A binder for this site on a DUF4268 domain-containing protein has a mixed surface to cover: nonpolar side chains on helices, with acidic groups and polar loops close by. It must displace water from the former without leaving the latter short of partners.

Target: MIRKLSANMFWTCIDDMDNDSMHGTLYSTADEEDIVFHDFNQMVLKADAFMDKIAFPQAFQNKRSFVEEEHQIYNAQIHTNEKRKHDEIIQHHGKLFTGIIMVDTRQYSNWQGCVMNEQFEMLYEFHDVIELMKQLLNIMQKKES

Starting minibinder, 63 residues: SRLEELERQLGEFANSPIDRQIASVQVDLFRRRRRYRGEDDEDEEEADYEYLLESFRRYKRNQ

Predicted complex (target, then binder):
């Protein structure tokens, strides 16, 4: 049974990587355009800007706000608005890595989530973008040997 | 400001090109989040600052 990509999941294709560069593309069902990156910083900042654009996940702590109910309804509507089909996106493959970066929350000026394989099985959990970078490096190093 | 202090703290311990990339993305995320905050959200900014510093310290300890 194949799970489907949600708006907080990036289908991730990495074609080339070393300590100073990381070339690849992120795909989202909520985005009509590919997110092309040439290093880890670009990947994070472009994806973060995209998540700001769709307002999901929220980039502030889960404290009670004066518009909390409106935010929840709005986020649910964005979750269901696909701009590209799942079946189109999952056909893309990276030379070094194909998988999923899921961002569960964006609290503390950072990201919290997990890295999954193509079968939506969790490989690693991360609590900040440093952990995410180390996990991607670890995956690539194992493939080199 | 906490932004300037974060830049100083991470820069002090960034000894390699990869360290500098990590420090840069951390600073840029912190800067981006300030756009969501009002001028009186000092407690939230402090918590973010402490989280980012601890993340980087943990990274340096595990090198």
């Amino acid at each position: 049974m194949i799970r489907k990509l949600s708006a907080n999941m990036f289908w991730t294709c990495i074609d080339d990587m070393d300590n100073d560069s990381m070339h690849g593309t992120l795909y989202s069902t909520a985005d009509e355009e590919d997110i092309v990156f040439h290093d880890f910083n670009q990947m994070v900042l472009k994806a973060d800007a995209f998540m700001d654009k769709i307002a999901f996940p929220q980039a502030f702590q889960n404290k009670r706000s004066f518009v909390e109910e409106e935010h929840q309804i709005y986020n649910a509507q964005i979750h269901t608005n696909e701009k590209r089909k799942h079946d189109e996106i999952i056909q893309h493959h990276g030379k070094l890595f194909t998988g999923i970066i899921m961002v569960d929350t964006r609290q503390y000026s950072n990201w919290q989530g997990c890295v999954m394989n193509e079968q939506f099985e969790m490989l690693y959990e991360f609590h900040d973008v440093i952990e995410l970078m180390k996990q991607l490096l670890n995956i690539m190093q194992k493939k080199e040997s | 400001s906490r932004l300037e202090e974060l830049e100083r703290q991470l820069g002090e311990f960034a000894n390699s090109p990869i360290d500098r990339q990590i420090a840069s993305v951390q600073v840029d995320l912190f800067r981006r989040r300030r756009r969501y905050r009002g001028e009186d959200d000092e407690d939230e900014e402090e918590a973010d600052y402490e989280y980012l510093l601890e993340s980087f310290r943990r990274y340096k300890r595990n090198q």

All structures and outcomes here are computed, not measured. Each mutant is compared with the reference, the best design so far, and all mutations are in the binder.

How does L29I+L52K change predicted affinity? Binder Leu29, on helix 2, rests against target Val44, Asp48 and Val129, while Leu52, on helix 3, grazes the target's Tyr108–Asn110 loop.

Result: It probably lowers it greatly, so the starting design remains the reference. Ile29 loses target Asp48, Lys52 hydrogen-bonds to the target's Ser109 backbone, and contacts with target Ala59 disappear. Isoleucine's branching or lysine's charge may fit poorly.

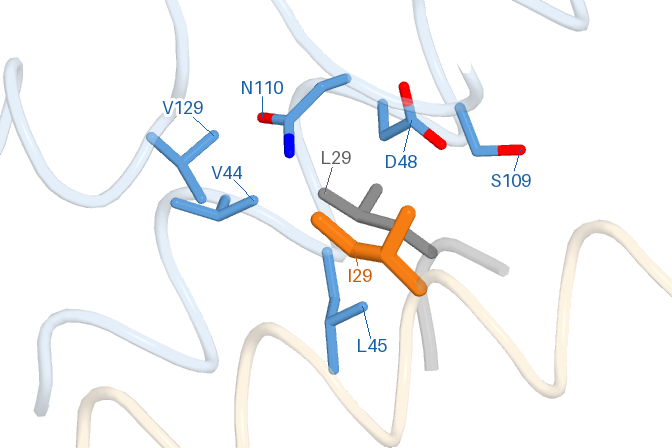
L29I near target Val44, Asp48 and Val129, with the old side chain gray, the new one orange and target residues blue. Throughout, dashed lines are the polar contacts of just the one model drawn; some don't hold up in repeat predictions, and the text doesn't count them.

Is Q26L+Y51F a gain, a loss or neutral for predicted binding? Gln26, on helix 2, hydrogen-bonds to target Asn110 and touches Ile130. Tyr51, on helix 3, lies against target Tyr108 and Asn110 and bonds to the His127 backbone.

Result: A gain, and both mutations carry forward. Leu26 keeps target Ile130, and Phe51 touches target Tyr108, Asn110 and now Asp128. Both hydrogen bonds go, suggesting that together they do not repay the cost of burying polar groups.

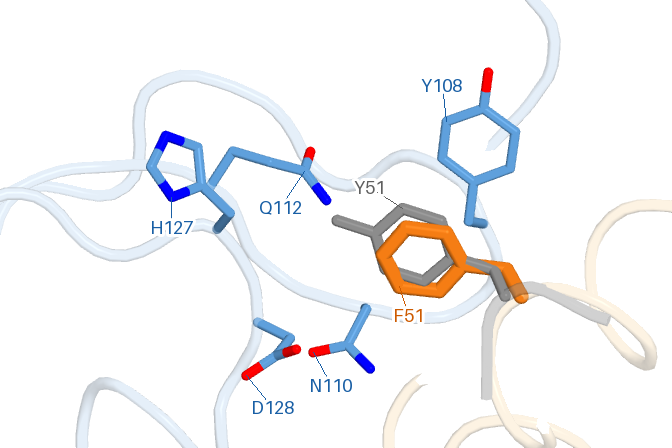
Y51F beside target Tyr108, Asn110, His127 and Asp128.

Is F51Y+L52Q expected to enhance or reduce affinity? Phe51 meets target Tyr108, Asn110 and Asp128, and Leu52 touches target Ser109.

Result: It is expected to do neither, and the reference stays. Tyr51 regains its bond to target His127, and Gln52 bonds to target Asn110 and the Ser109 backbone. Binder Asp48 loses its own bond to that backbone, so gains and losses may cancel.

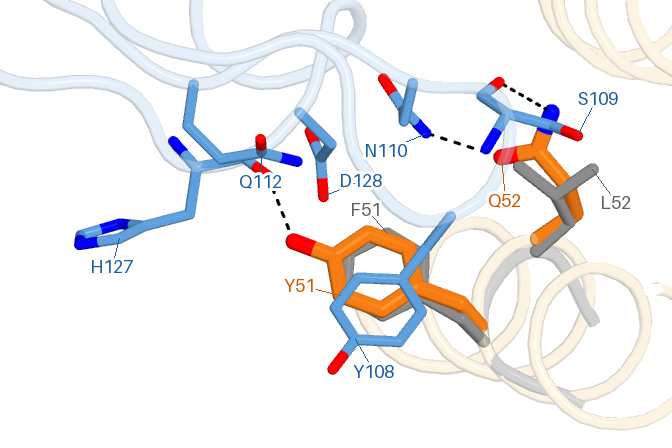
F51Y+L52Q beside target Ser109, Asn110 and His127.

Is the binder predicted to bind better with L29A+R33L? Leu29 sits against target Val44, Asp48 and Val129. Arg33, a turn along, forms a salt bridge with target Asp48 and touches Ala59 and Ser109, close to the target's like-charged Arg106.

Result: No, far worse. No reliable bound arrangement emerges, so new contacts are unknown. Losing nonpolar bulk and a salt bridge plausibly outweighs any relief from charge repulsion.

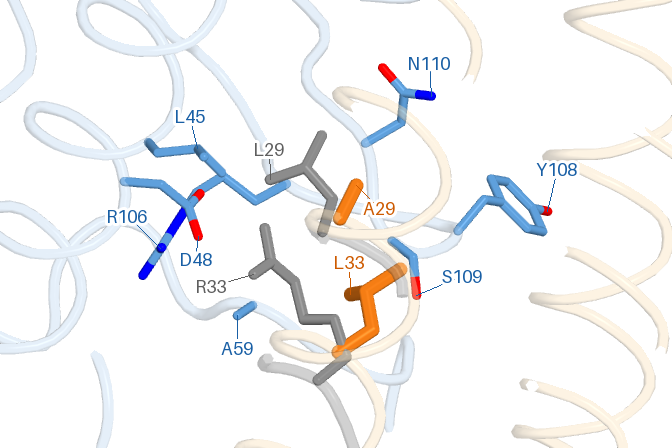
L29A+R33L laid onto the reference's pose, near target Asp48, Ala59 and Arg106.

In the model, does I18V+L52Q tighten or loosen the complex? Ile18, early in helix 2, touches target Met133, and Leu52 touches target Ser109.

Result: Neither; the modelled complex is about as tight, and the reference stays. Val18 has no lasting contact, while Gln52 bonds to target Asn110 and the Ser109 backbone. The effects may be small or offsetting.

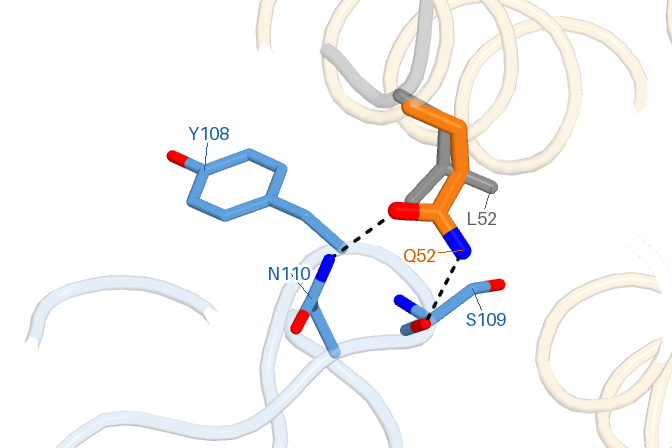
L52Q beside target Tyr108, Ser109 and Asn110.

Is F30W+R58Q tolerated without loss of predicted affinity? Phe30, on helix 2, skims target Ser109, and Arg58, on helix 3, forms a salt bridge with target Asp128.

Result: No, predicted affinity falls steeply. Trp30 presses against target Ser109, Gln58 finds no steady partner, and binder Glu44 loses its bond to the target's Gln61 backbone. The larger ring may shift the binder, though this pair cannot separate the causes.

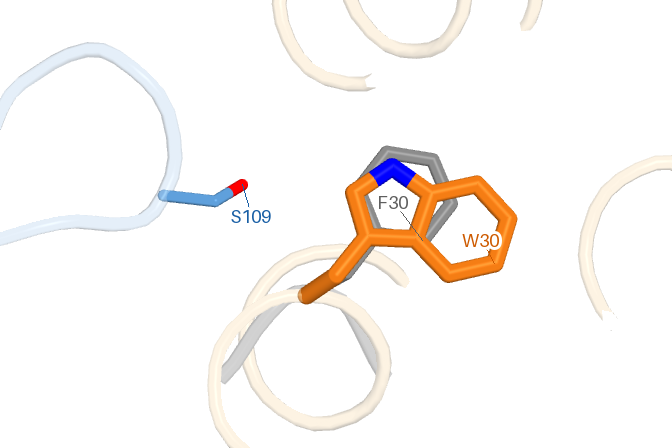
F30W next to target Ser109.

How does L29W+L52S change predicted affinity? Leu29 nestles among target Val44, Asp48 and Val129, and Leu52 meets target Ser109.

Result: It probably lowers it sharply, and the mutant cannot be placed on the target with confidence. Tryptophan may be too large for leucine's space, and shortening residue 52 could add to the cost.

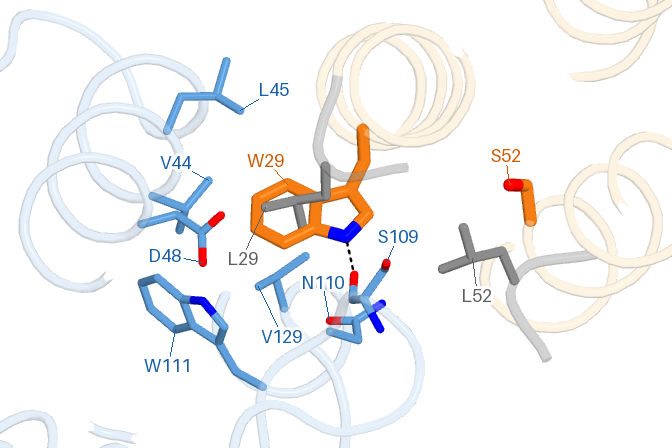
L29W+L52S with target Val44, Asp48, Ser109 and Val129.

Does F30D+D48G count as a gain, a loss or neutral in predicted binding? Phe30 lightly brushes target Ser109. Binder Asp48, on helix 3, touches target Tyr108 and hydrogen-bonds to both the side chain and backbone of Ser109.

Result: A large loss, with no dependable model of the complex. Glycine cannot replace aspartate's side-chain bonds and tends to destabilize helices, while Asp30 puts a charge where a nonpolar ring was. Either could be responsible.

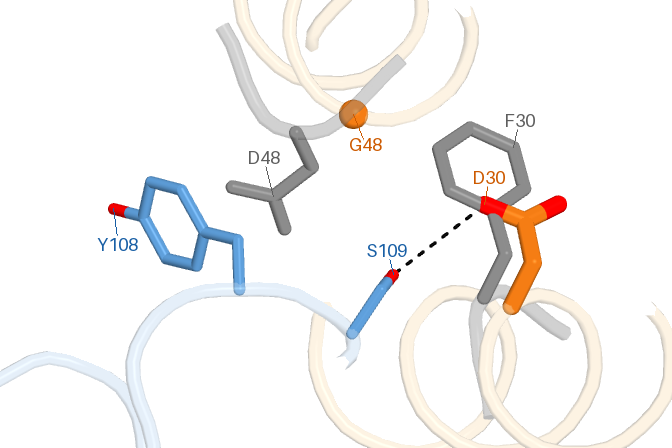
F30D+D48G with target Tyr108 and Ser109.

Should S24Q+Y36Q be expected to enhance or reduce affinity? On helix 2, Ser24 hydrogen-bonds to target Asn41, and Tyr36 leans on and bonds to target Asp52.

Result: It is expected to enhance it, and this mutant becomes the reference. Gln24 only grazes target Asn41, while Gln36 keeps the bond to target Asp52 and reaches Phe60. Flexible glutamine may suit this edge better than a rigid ring, although neither mutation is tested alone.

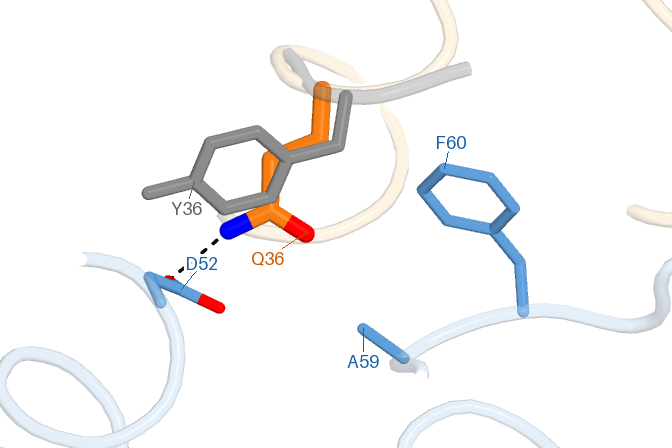
Y36Q near target Asp52, Ala59 and Phe60.

Does Q21M+D48I make for better predicted binding? Gln21, on helix 2, has only glancing contact with target Asn19, Asp20 and Asn41. Binder Asp48 bonds to target Ser109 and touches Tyr108.

Result: No, much worse. Met21 reaches target Phe40, and Ile48 keeps target Tyr108 but loses Ser109. Isoleucine's side chain cannot hydrogen-bond, a likely but unisolated cause.

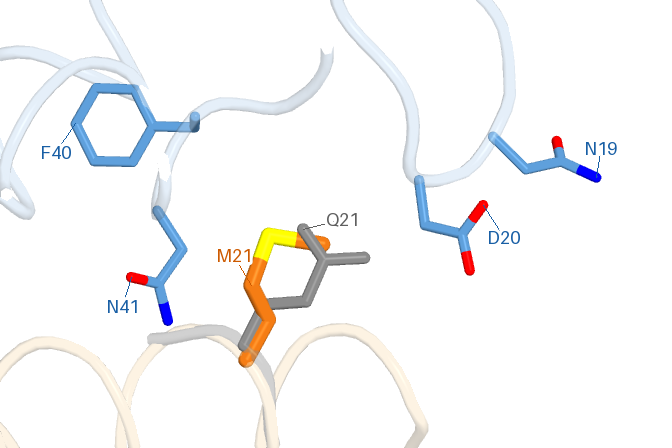
Q21M near target Asn19, Asp20, Phe40 and Asn41.

Does E44A+R58Q tighten or loosen the modelled complex? On helix 3, Glu44 bonds to the target's Gln61 backbone, and Arg58 pairs with target Asp128.

Result: Neither, and the reference stays. Both interactions vanish, so they appear dispensable, perhaps because water competes for them. This points toward Trp30 as the trouble in F30W+R58Q, though the reference has since changed.

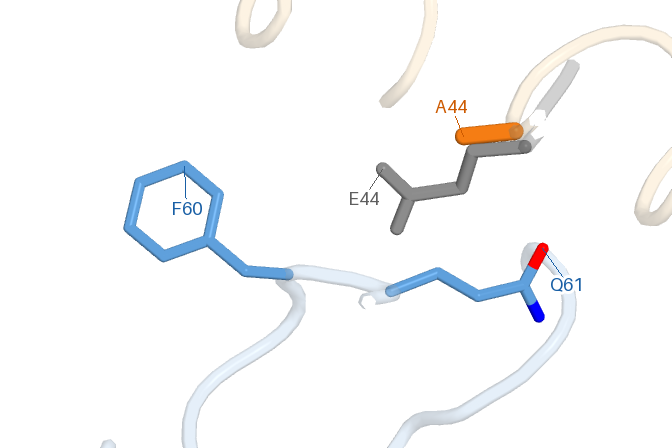
E44A beside target Phe60 and Gln61.

Is Q36Y+D48W tolerated with predicted affinity intact? Gln36 bonds to target Asp52 and touches Phe60, while binder Asp48 engages target Tyr108 and Ser109.

Result: No, much predicted affinity is lost. Tyr36 scarcely reaches target Asp52, and Trp48 retains only target Tyr108. Reversing Y36Q may contribute, but the missing bonds to target Ser109 are again a likely cause.

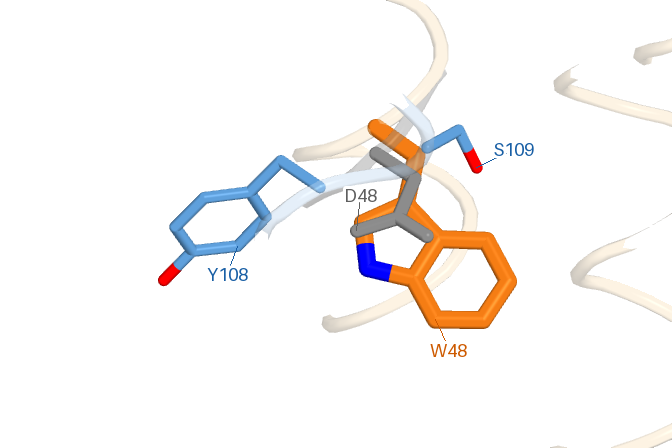
D48W beside target Tyr108 and Ser109.

What does V25A+A47S do to predicted affinity? Val25, on helix 2, touches target Val44, and Ala47, on helix 3, just brushes target Tyr108.

Result: It probably leaves it unchanged, and neither mutation is kept. Ala25 meets target Phe40, Asn41 and Val44, its backbone bonding to Asn41. Ser47 has no steady contact, and helix 3 loses some contacts with target Asn110 and Asp128. Helix 2 may settle closer at its neighbor's expense.

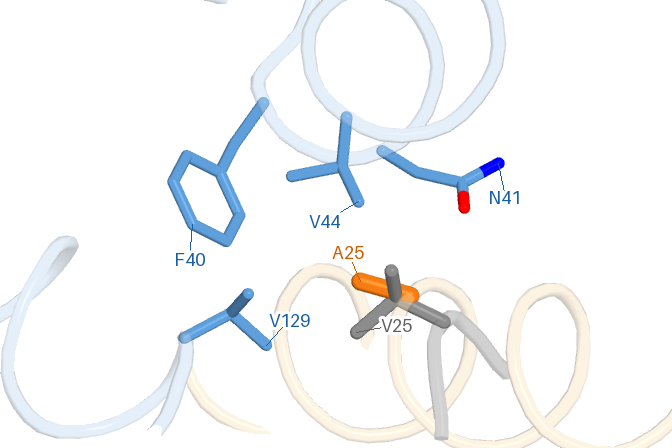
V25A among target Phe40, Asn41, Val44 and Val129.

Is L29F+R33E a predicted gain, a loss or neutral? Leu29 contacts target Val44, Asp48 and Val129. Arg33 pairs with target Asp48 and touches Ala59 and Ser109.

Result: A large loss. Phe29 adds target Leu45, Ser109, Asn110 and Trp111 to its contacts, but Glu33 loses the salt bridge, and binder Asp48 loses its bond to the target's Ser109 backbone. The extra contacts may reflect crowding, and glutamate may be repelled by target Asp48.

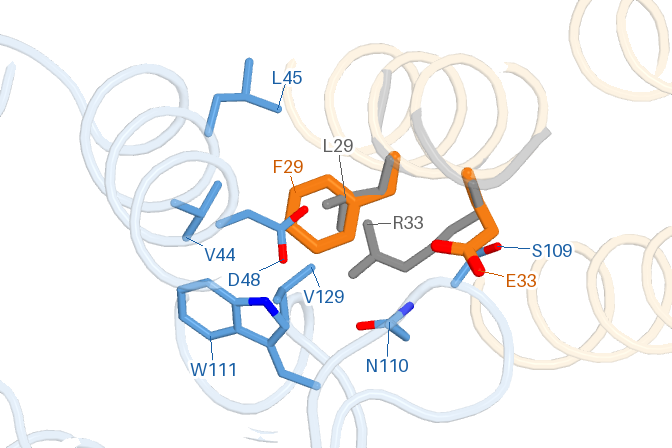
L29F+R33E near target Val44, Asp48, Ser109 and Trp111.

Is I22A+L52Q expected to be affinity-enhancing or affinity-reducing? Ile22, on helix 2, lies against target Ile130 and Met133, and Leu52 skims the target's Tyr108–Asn110 loop.

Result: It is expected to be enhancing, and both mutations carry forward. Ala22 keeps both partners, and Gln52 bonds to target Asn110 and the Tyr108 backbone. Binder Val25 gains target Val129, and Arg58 pairs with target Glu131. Since earlier L52Q mutants are neutral, the smaller residue 22 may allow a closer fit, though the reference differs too.

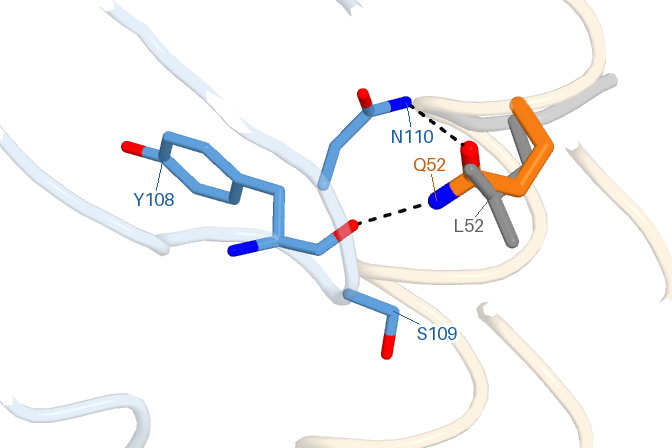
L52Q against target Tyr108, Ser109 and Asn110.

Is binding predicted to be better with D28Q+S55T? Asp28, on helix 2, bonds to target Asn41 and touches Leu45. Ser55, on helix 3, bonds to target Asp128.

Result: No, about the same, so the reference stays. Gln28 keeps target Leu45, and Thr55 touches target Asp128 and Ile130. Both hydrogen bonds go, perhaps balanced by threonine's added nonpolar contact and new bonds elsewhere.

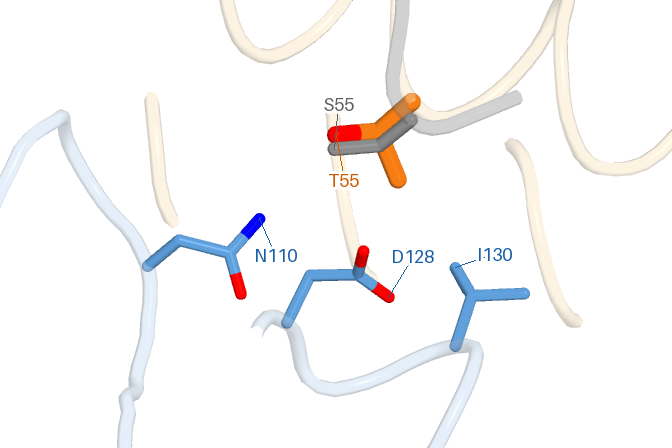
S55T near target Asn110, Asp128 and Ile130.

In the model, does Q24M+R32F tighten or loosen the complex? Gln24 hardly reaches target Asn41. Arg32, on helix 2, touches target Ala49 and forms salt bridges with target Asp48 and Asp52.

Result: It loosens the modelled complex. Met24 stays peripheral, and Phe32 touches target Asp48 and Ala49 but offers no charge. The lost salt bridges are the likelier cause.

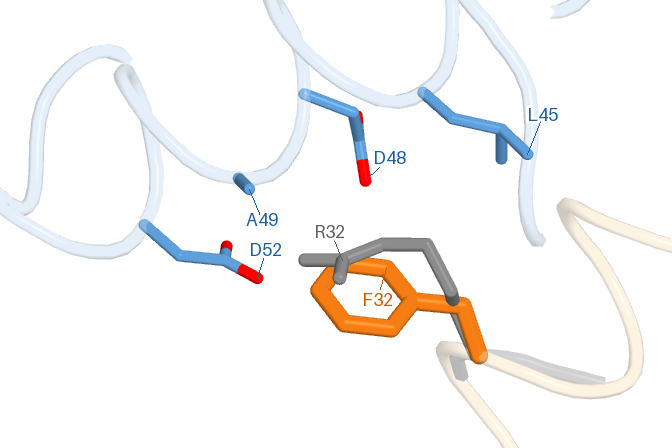
R32F near target Leu45, Asp48, Ala49 and Asp52.

Is I18L+S55T tolerated without loss of predicted affinity? Ile18 now touches target Leu137, and Ser55 bonds to target Asp128.

Result: Yes, with predicted affinity about unchanged, and the reference stays. Leu18 spans target Met133 and Leu137, while Thr55 trades its hydrogen bond for contact with target Ile130. Added packing may offset lost polar interactions, including those with target Glu131 and Lys134.

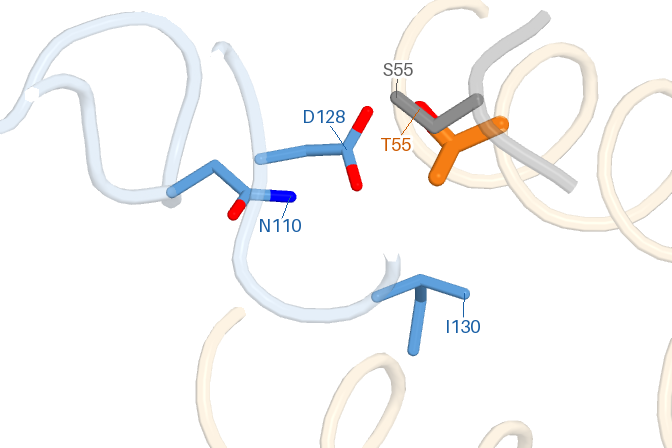
S55T beside target Asn110, Asp128 and Ile130.

Which design is best overall? It carries I22A+S24Q+Q26L+Y36Q+Y51F+L52Q and is predicted to bind far better than the start.

Final sequence: SRLEELERQLGEFANSPIDRQAAQVLVDLFRRRRRQRGEDDEDEEEADYEFQLESFRRYKRNQ

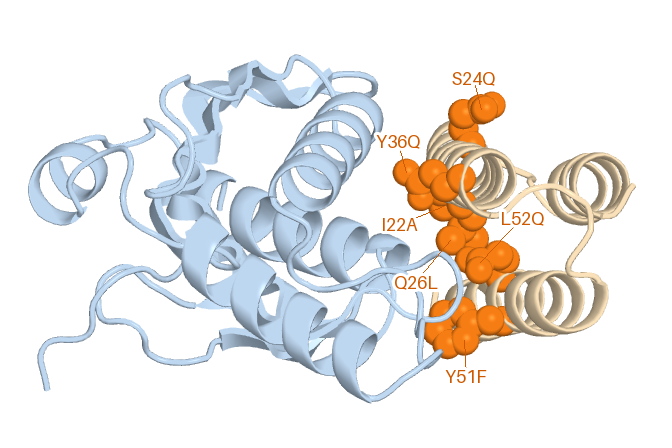
The final complex, with the target pale blue, the binder pale orange and side chains that differ from the start as orange spheres.

What does this target want from a binder? Because mutations come in pairs, preferences at single positions are inferences. On helix 2, the predictions favor modest nonpolar side chains: Ala22 and Leu26 against target Ile130, and Leu29 against target Val44 and Val129. Beside these, they favor positive Arg32 and Arg33 and polar Gln36 facing the target's acidic patch at Asp48 and Asp52.

On helix 3, they favor binder Asp48 hydrogen-bonding to target Ser109, with aromatic Phe51 and polar Gln52 along the same target loop. Binder positions 18, 25, 28, 44, 47, 55 and 58 appear more forgiving. The changes to avoid, by these predictions, are reshaping Leu29, removing the positive charge at 32 or 33, replacing binder Asp48 with glycine or a hydrophobic residue, and probably exchanging Phe30 for tryptophan or aspartate.